Researcher: The target is large ribosomal subunit protein uL29 from the Patescibacteria group.

Target sequence: MMNPKDLIQKQHDELTRLAAELSADIRDLRFKVATRQNAKVRMLRNAKKDLARVLTALTQKKPTTHPHV

Starting minibinder: MSKEERKKKLLKELTKVGKKVVKKVIKEVKGVDDSELIAEVIARAAKIVEELVDIFGDDPEGAEEDAVEVLEEQKEFLKERLRERLAAKQ

Structure prediction before any mutation:
């Protein structure tokens, strides 16, 4: 499970790579859960939360639209 | 309940939680009395809520609790952005 404070410090390219890795992990975990590997259900749920953390961190690192300067 | 109805319900709940998060951000960052900066925090929180609805909106159970957990964690990002904006306006 990722620490939100560590995500604040990460660069955009690191977060992009983490998002891709988590997406691949989730794809694998969904297959394992679909084939009745029940021990992976908690892992899938946790991986999805981690992806959400990374994707929202990426969104927050973008500048706000329309600065007034 | 249809997927659209689940997404609307999730959006409504996350908007409610997002408002609480914004209040905490403004309380915890000193010197925030500027309506433009407050509006910026609200806009960022709304974008986060939209992202979380997109991520969790198709999940049938437990998704609301997970989405709320992630949204509350975003408080630290919002505080850091608000502090940066305060420094830039001086």
């Amino acid at each position: 499970m990722m620490n939100p404070k560590d995500l604040i410090q990460k660069q955009h390219d690191e977060l992009t790579r983490l998002a891709a890795e988590l997406s691949a992990d989730i794809r694998d975990l969904r297959f394992k859960v679909a084939t009745r590997q029940n021990a992976k259900v908690r892992m899938l749920r946790n991986a999805k939360k981690d992806l959400a953390r990374v994707l929202t961190a990426l969104t927050q690192k973008k500048p706000t639209t329309h600065p007034h300067v | 309940m249809s997927k659209e109805e689940r997404k609307k319900k999730l959006l409504k709940e996350l908007t409610k939680v997002g408002k609480k998060v914004v209040k905490k951000v403004i309380k915890e960052v000193k010197g925030v009395d500027d309506s433009e900066l407050i509006a910026e925090v609200i806009a960022r929180a709304a974008k986060i809520v939209e992202e979380l609805v997109d991520i969790f909106g198709d999940d049938p159970e437990g998704a609301e609790e997970d989405a709320v957990e992630v949204l509350e964690e975003q408080k630290e990002f919002l505080k850091e952005r608000l502090r940066e904006r305060l420094a830039a306006k001086q």

Modeller: All structures and binding outcomes here are computed predictions, not measurements.

Researcher: The first round is p.Glu51Asn + p.Glu73Ser. Binder Glu51, in helix 2, rests against target Thr59, while Glu73, in helix 3, touches target Pro4 and forms a salt bridge with Arg53. Is predicted binding better, worse or the same?

Modeller: About the same, so the start remains the working design. Asn51 only grazes target Leu55, and Ser73 barely reaches its old partners. Neither glutamate seems essential, though new packing elsewhere may compensate.

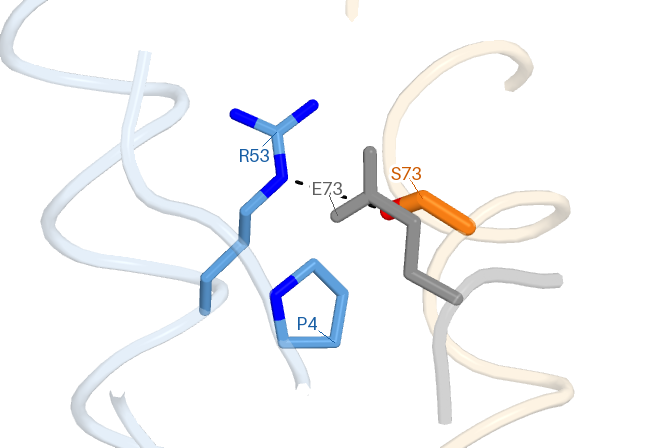
Binder p.Glu73Ser beside target Pro4 and Arg53, with the old side chain gray, the new one orange and target residues blue. The close-ups each come from a single predicted structure, whose polar contacts are dashed; some don't hold up in repeat predictions, and the text doesn't count them.

Researcher: Does p.Glu51Leu + p.Arg81Leu strengthen or weaken the complex? Binder Glu51 contacts target Thr59, and Arg81, in helix 3, brushes target Gln60, Lys62 and Pro63.

Modeller: It is predicted to do neither, and is not kept. The leucine at 51 lies against target Leu55 and Thr56, while Leu81 has no lasting contact. Neighbouring helix 2 contacts disappear, perhaps cancelling the new packing.

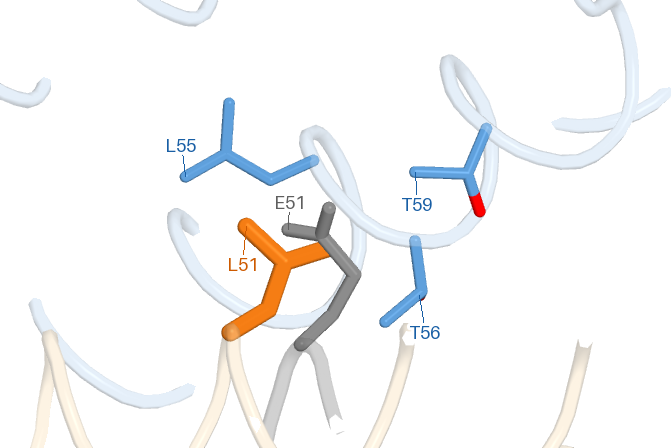
Binder p.Glu51Leu with target Leu55, Thr56 and Thr59.

Researcher: Should I prioritize p.Phe77Leu + p.Leu78Gln, in helix 3? Binder Phe77 lies against target Leu7, Ile8, Ala57 and Gln60, and Leu78 grazes that glutamine.

Modeller: Yes, predicted binding rises, and this becomes the working design. Leu77 settles against target Pro4 and Lys5, Gln78 stays marginal, and binder Arg44 gains a hydrogen bond to the target's Thr59 backbone. The smaller leucine may let the helices seat better, but either mutation could be responsible.

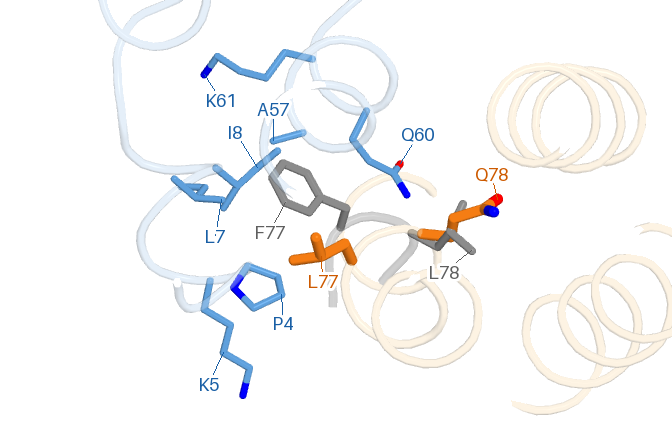
Binder p.Phe77Leu + p.Leu78Gln with target Pro4, Lys5, Leu7, Ile8, Ala57 and Gln60.

Researcher: Binder Arg44, in helix 2, bonds to the target backbone at Thr59 and Lys62 and touches Gln60. Binder Glu73 still meets target Pro4 and Arg53. How does p.Arg44Ile + p.Glu73Asp compare with the working design?

Modeller: It is predicted to bind worse. Asp73 keeps the glutamate's contacts, but Ile44 barely reaches target Thr59 and Gln60. Its side chain cannot donate hydrogen bonds, which may contribute.

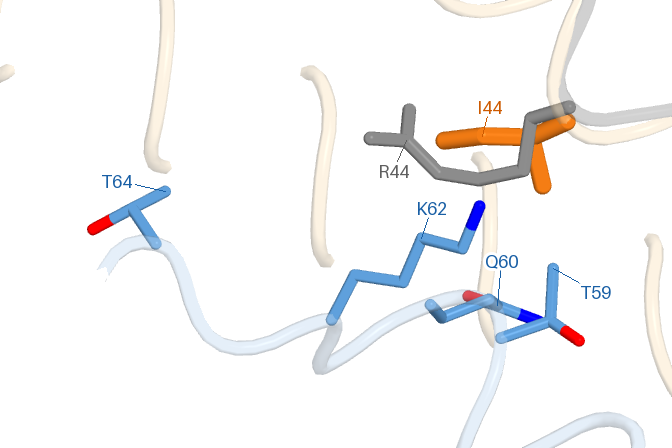
Binder p.Arg44Ile with target Thr59, Gln60, Lys62 and Thr64.

Researcher: Does p.Ile55Arg + p.Glu73Gln strengthen or weaken the complex? Binder Ile55, in helix 2, nestles against target Leu51, Ala52 and Leu55, and Glu73 pairs with target Arg53.

Modeller: It greatly weakens predicted binding. No reliable pose emerges, so the new contacts are unknown. Plausibly, arginine's charge suits that hydrophobic patch poorly, while glutamine gives up a salt bridge.

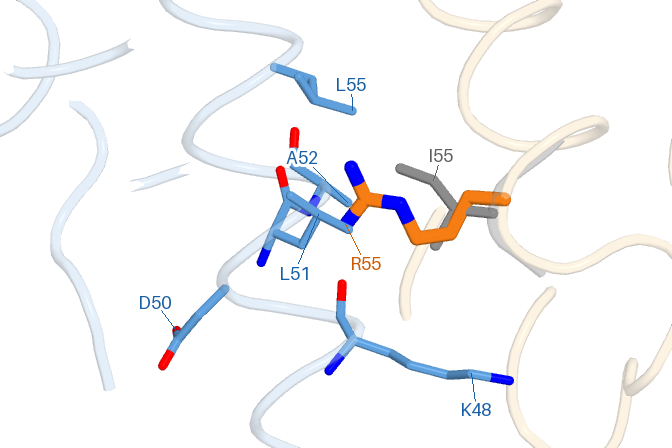
Binder p.Ile55Arg, laid onto the earlier design's pose, with target Leu51, Ala52 and Leu55.

Researcher: Should I prioritize p.Glu51Gln + p.Glu73Asp? Binder Glu51 now hydrogen-bonds to target Thr59, and Glu73 meets target Pro4 and Arg53.

Modeller: No, expected binding falls. Those contacts all survive, and Gln51 adds packing against target Leu55, so the contacts don't explain the decline.

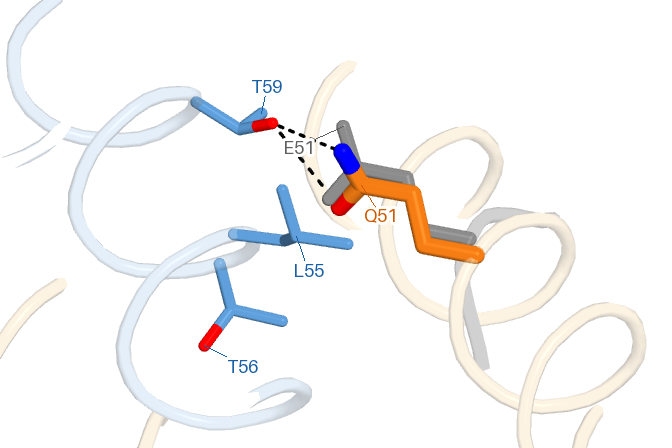
Binder p.Glu51Gln with target Leu55, Thr56 and Thr59.

Researcher: Is p.Glu69Arg + p.Arg81Gln better, worse or the same? In binder helix 3, Glu69 forms salt bridges with target Lys49 and Arg53, and Arg81 now bonds to the target backbone at Gln60 and Lys62.

Modeller: Worse, by prediction. Arg69 puts a positive charge near target Lys49, probably turning attraction into repulsion. Gln81 keeps the bond to target Gln60 but not Lys62, and may share the blame.

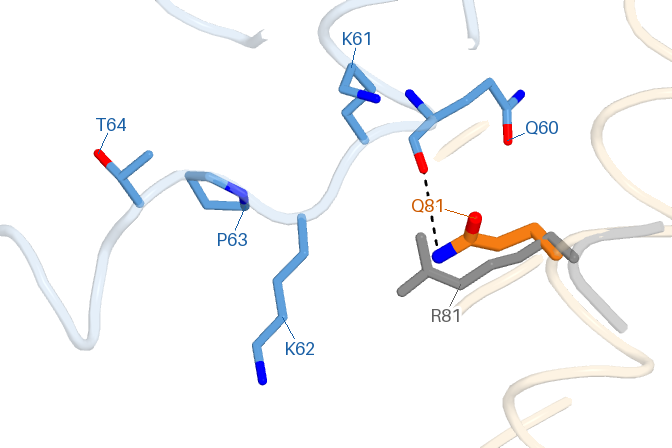
Binder p.Arg81Gln with target Gln60 through Thr64.

Researcher: Does p.Lys47Arg + p.Phe56Val, in helix 2, strengthen or weaken the complex? Binder Lys47 touches target Thr59, and Phe56 covers target Lys48, Lys49 and Ala52.

Modeller: The modelled complex is far weaker, with no dependable pose. Valine is probably too small to cover the alanine and the lysines' hydrocarbon stems, although the milder change at 47 cannot be cleared.

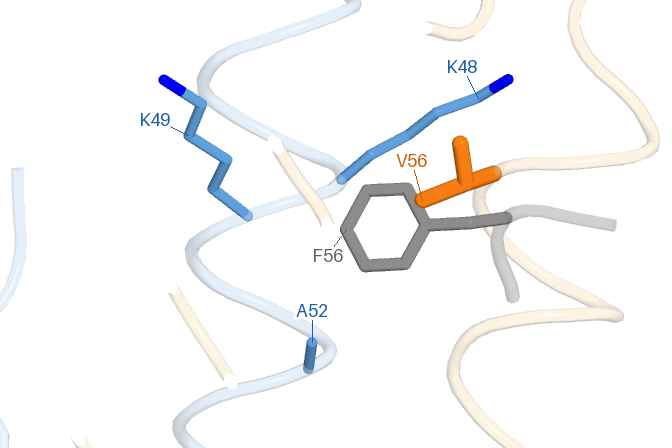
Binder p.Phe56Val with target Lys48, Lys49 and Ala52.

Researcher: Is p.Asp66Phe + p.Arg81Gln one to prioritize? Binder Asp66, in helix 3, forms salt bridges with target Arg45 and Lys49, while Arg81 holds the target backbone.

Modeller: No, predicted binding falls sharply. Phe66 touches the same residues without balancing their charge, Gln81 bonds to target Gln60, and some helix 2 contacts vanish. The earlier round containing p.Arg81Gln falls less, which suggests that losing the aspartate matters.

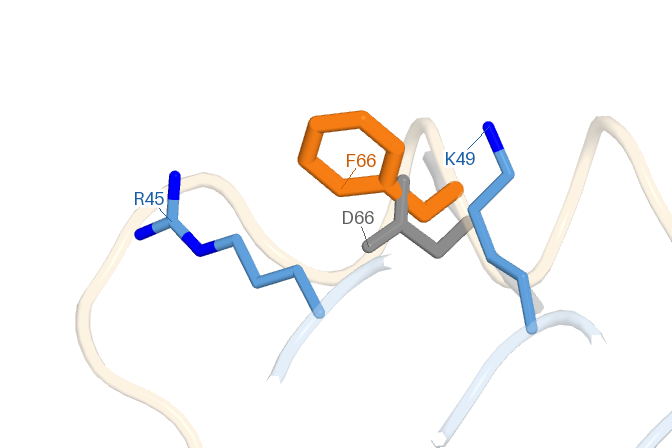
Binder p.Asp66Phe with target Arg45 and Lys49.

Researcher: How does p.Glu13Lys + p.Gly62Tyr compare with the working design? Binder Glu13, in helix 1, has no stable target contact, and Gly62, in a loop, grazes target Arg45.

Modeller: Predicted binding is better, and both mutations join the working design. Tyr62 lies against target Arg45, while Lys13 stays off the interface. Aromatic rings suit arginine's flat, charged end, making tyrosine the likelier contributor, though this round doesn't separate them.

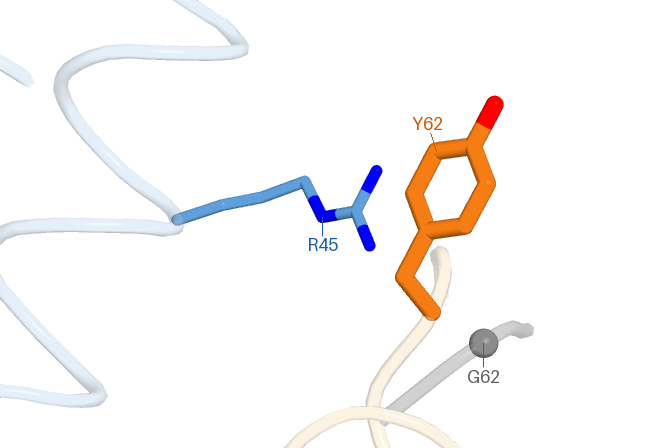
Binder p.Gly62Tyr with target Arg45.

Researcher: Does p.Lys47Ser + p.Ile48Val strengthen or weaken binding? In binder helix 2, Lys47 rests on target Thr59, and Ile48 on target Thr56, Thr59 and Gln60.

Modeller: It weakens it in the prediction. Ser47 hardly reaches target Thr59, and Val48 retains only target Thr56. The shorter side chains probably leave this stretch loosely packed.

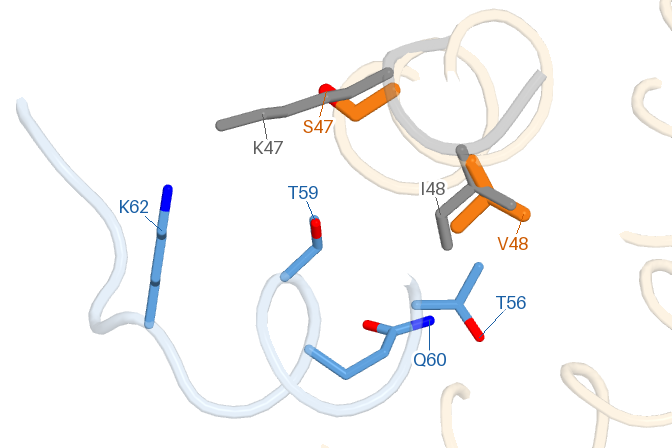
Binder p.Lys47Ser + p.Ile48Val with target Thr56, Thr59 and Gln60.

Researcher: Should I prioritize p.Arg44Gln + p.Val70Ile? Binder Arg44 holds the target backbone, and Val70, in helix 3, sits against target Lys49, Ala52 and Arg53.

Modeller: No, computed binding falls. Gln44 barely meets target Thr59 and Gln60. Ile70 keeps valine's partners, but binder Asp66 loses its salt bridge to target Lys49. Either lost reach at 44 or added bulk at 70 could be the cause.

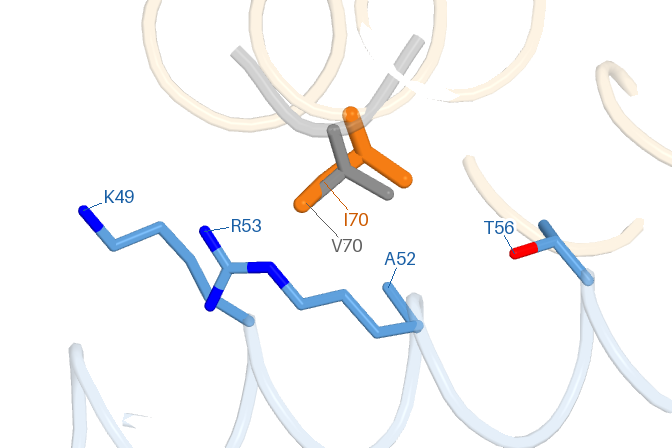
Binder p.Val70Ile with target Lys49, Ala52 and Arg53.

Researcher: Is p.Ala45Ile + p.Lys47Ser better, worse or the same? Binder Ala45, in helix 2, makes no consistent target contact, while Lys47 touches target Thr59.

Modeller: It is predicted to be worse. Ile45 also stays off the target, Ser47 only skims target Thr59, and nearby contacts slip. Both rounds with Ser47 decline, hinting that length helps there, but neither isolates it.

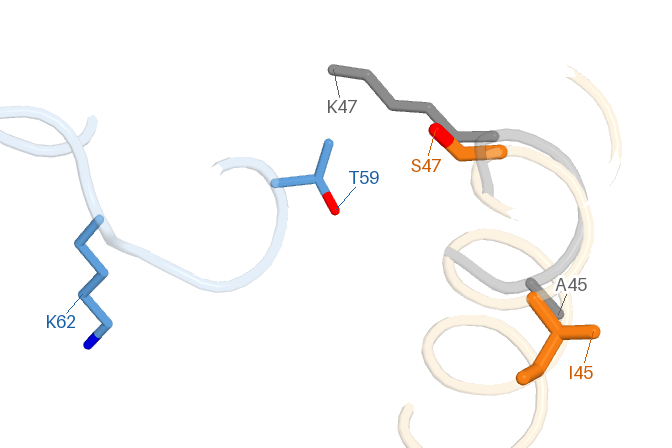
Binder p.Ala45Ile + p.Lys47Ser with target Thr59 and Lys62.

Researcher: Does p.Asp59Gln + p.Arg85Ala strengthen or weaken the complex? Binder Asp59, in the loop, forms salt bridges with target Arg30 and Lys48, and Arg85, in helix 3, brushes target Thr64.

Modeller: Neither, as modelled, so the working design stands. Gln59 hydrogen-bonds to target Lys48, and Ala85 has no lasting contact. Binder Asp58 picks up a salt bridge to that lysine, which may compensate.

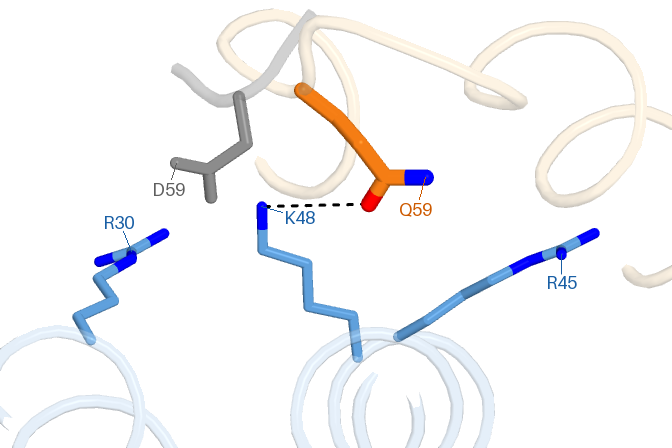
Binder p.Asp59Gln with target Arg30, Arg45 and Lys48.

Researcher: Does p.Leu52Val + p.Arg81Lys deserve priority? Binder Leu52, in helix 2, grazes target Ala52 and Thr56, and Arg81 bonds to the target backbone at Gln60 and Lys62.

Modeller: Not particularly. Predicted binding is about unchanged, and it is not kept. Val52 remains marginal, and Lys81 retains the bond to target Gln60. Binder Arg44 loses its backbone bonds too, so those alone may not explain the declines when it is replaced.

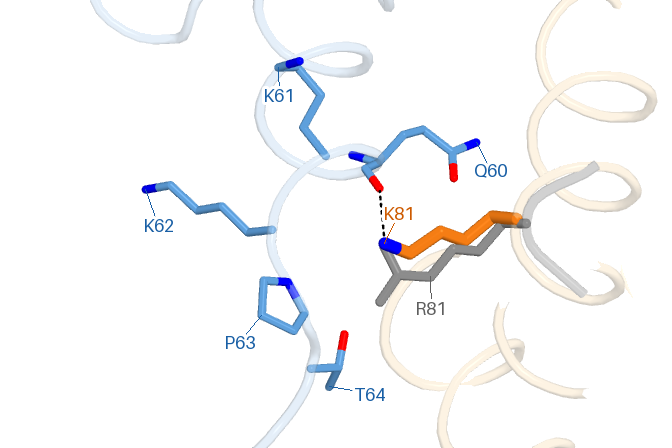
Binder p.Arg81Lys with target Gln60 through Thr64.

Researcher: Is p.Phe56Ile + p.Asp59Asn better, worse or the same? Binder Phe56 covers target Lys48, Lys49 and Ala52, and Asp59 pairs with target Arg30 and Lys48.

Modeller: Far worse in the prediction, with no trustworthy pose. Losing the charge at 59 is tolerated in the Gln59 variant, whereas both rounds replacing Phe56 collapse. That points toward the missing aromatic ring.

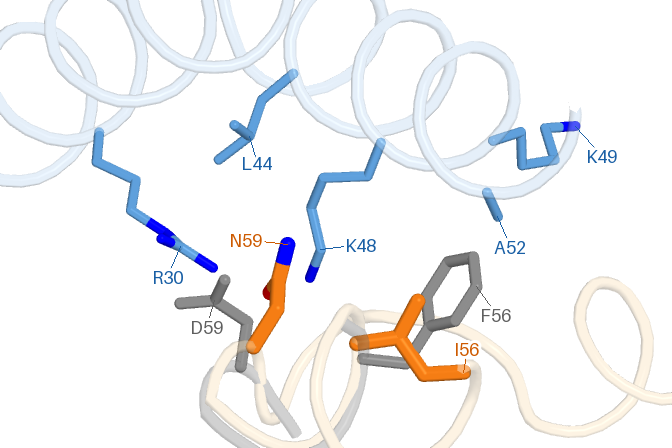
Binder p.Phe56Ile + p.Asp59Asn, laid onto the earlier design's pose, with target Arg30, Lys48, Lys49 and Ala52.

Researcher: Does p.Glu40Lys + p.Tyr62Asn strengthen or weaken the complex? Binder Glu40, in helix 2, touches target Thr64, and Tyr62 lies on target Arg45.

Modeller: It weakens predicted binding. Lys40 makes no stable contact, and binder Asp59 loses its salt bridge to target Arg30. Asn62 still touches target Arg45 but offers less surface than a ring, which may be part of the cost.

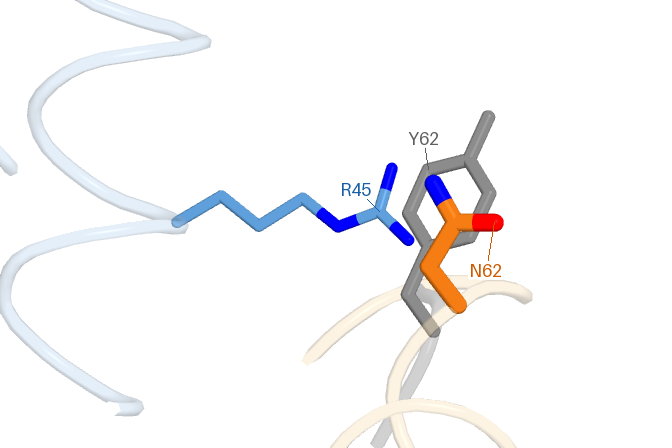
Binder p.Tyr62Asn with target Arg45.

Researcher: Which design is best overall?

Modeller: The one carrying p.Glu13Lys + p.Gly62Tyr + p.Phe77Leu + p.Leu78Gln. It is predicted to bind far better than the start, with a confidently modelled interface.

Final sequence: MSKEERKKKLLKKLTKVGKKVVKKVIKEVKGVDDSELIAEVIARAAKIVEELVDIFGDDPEYAEEDAVEVLEEQKELQKERLRERLAAKQ

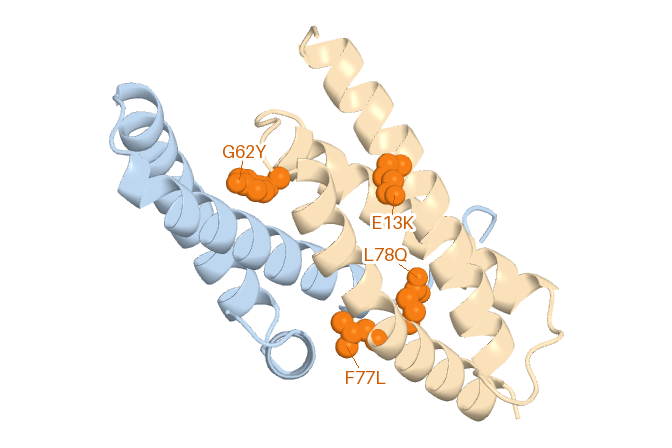
The whole final complex, with the target pale blue, the binder pale orange and side chains that differ from the start as orange spheres.

Researcher: What does this target want from a binder?

Modeller: The predictions favor a hydrophobic centre, with binder Ile55, Phe56 and Val70 around target Ala52. Beside it, they favor acidic binder residues at 66 and 69 facing target Arg45, Lys49 and Arg53, and tyrosine at 62 against target Arg45. Toward target Thr59 and Gln60, they favor the reach of binder Arg44, Lys47 and Ile48, with Gln74 supplying hydrogen bonds. Leucine at binder 77, near target Pro4 and Lys5, is favored together with Gln78.

They disfavor charge at binder 55, smaller branched residues at 56, losing the acids at 66 or 69, and shortening 44, 47 or 48. Binder positions 51, 52, 59, 73, 81 and 85 tolerate some substitutions, though both variants with Asp73 decline. Because the mutations come in pairs, each single-position preference remains an inference.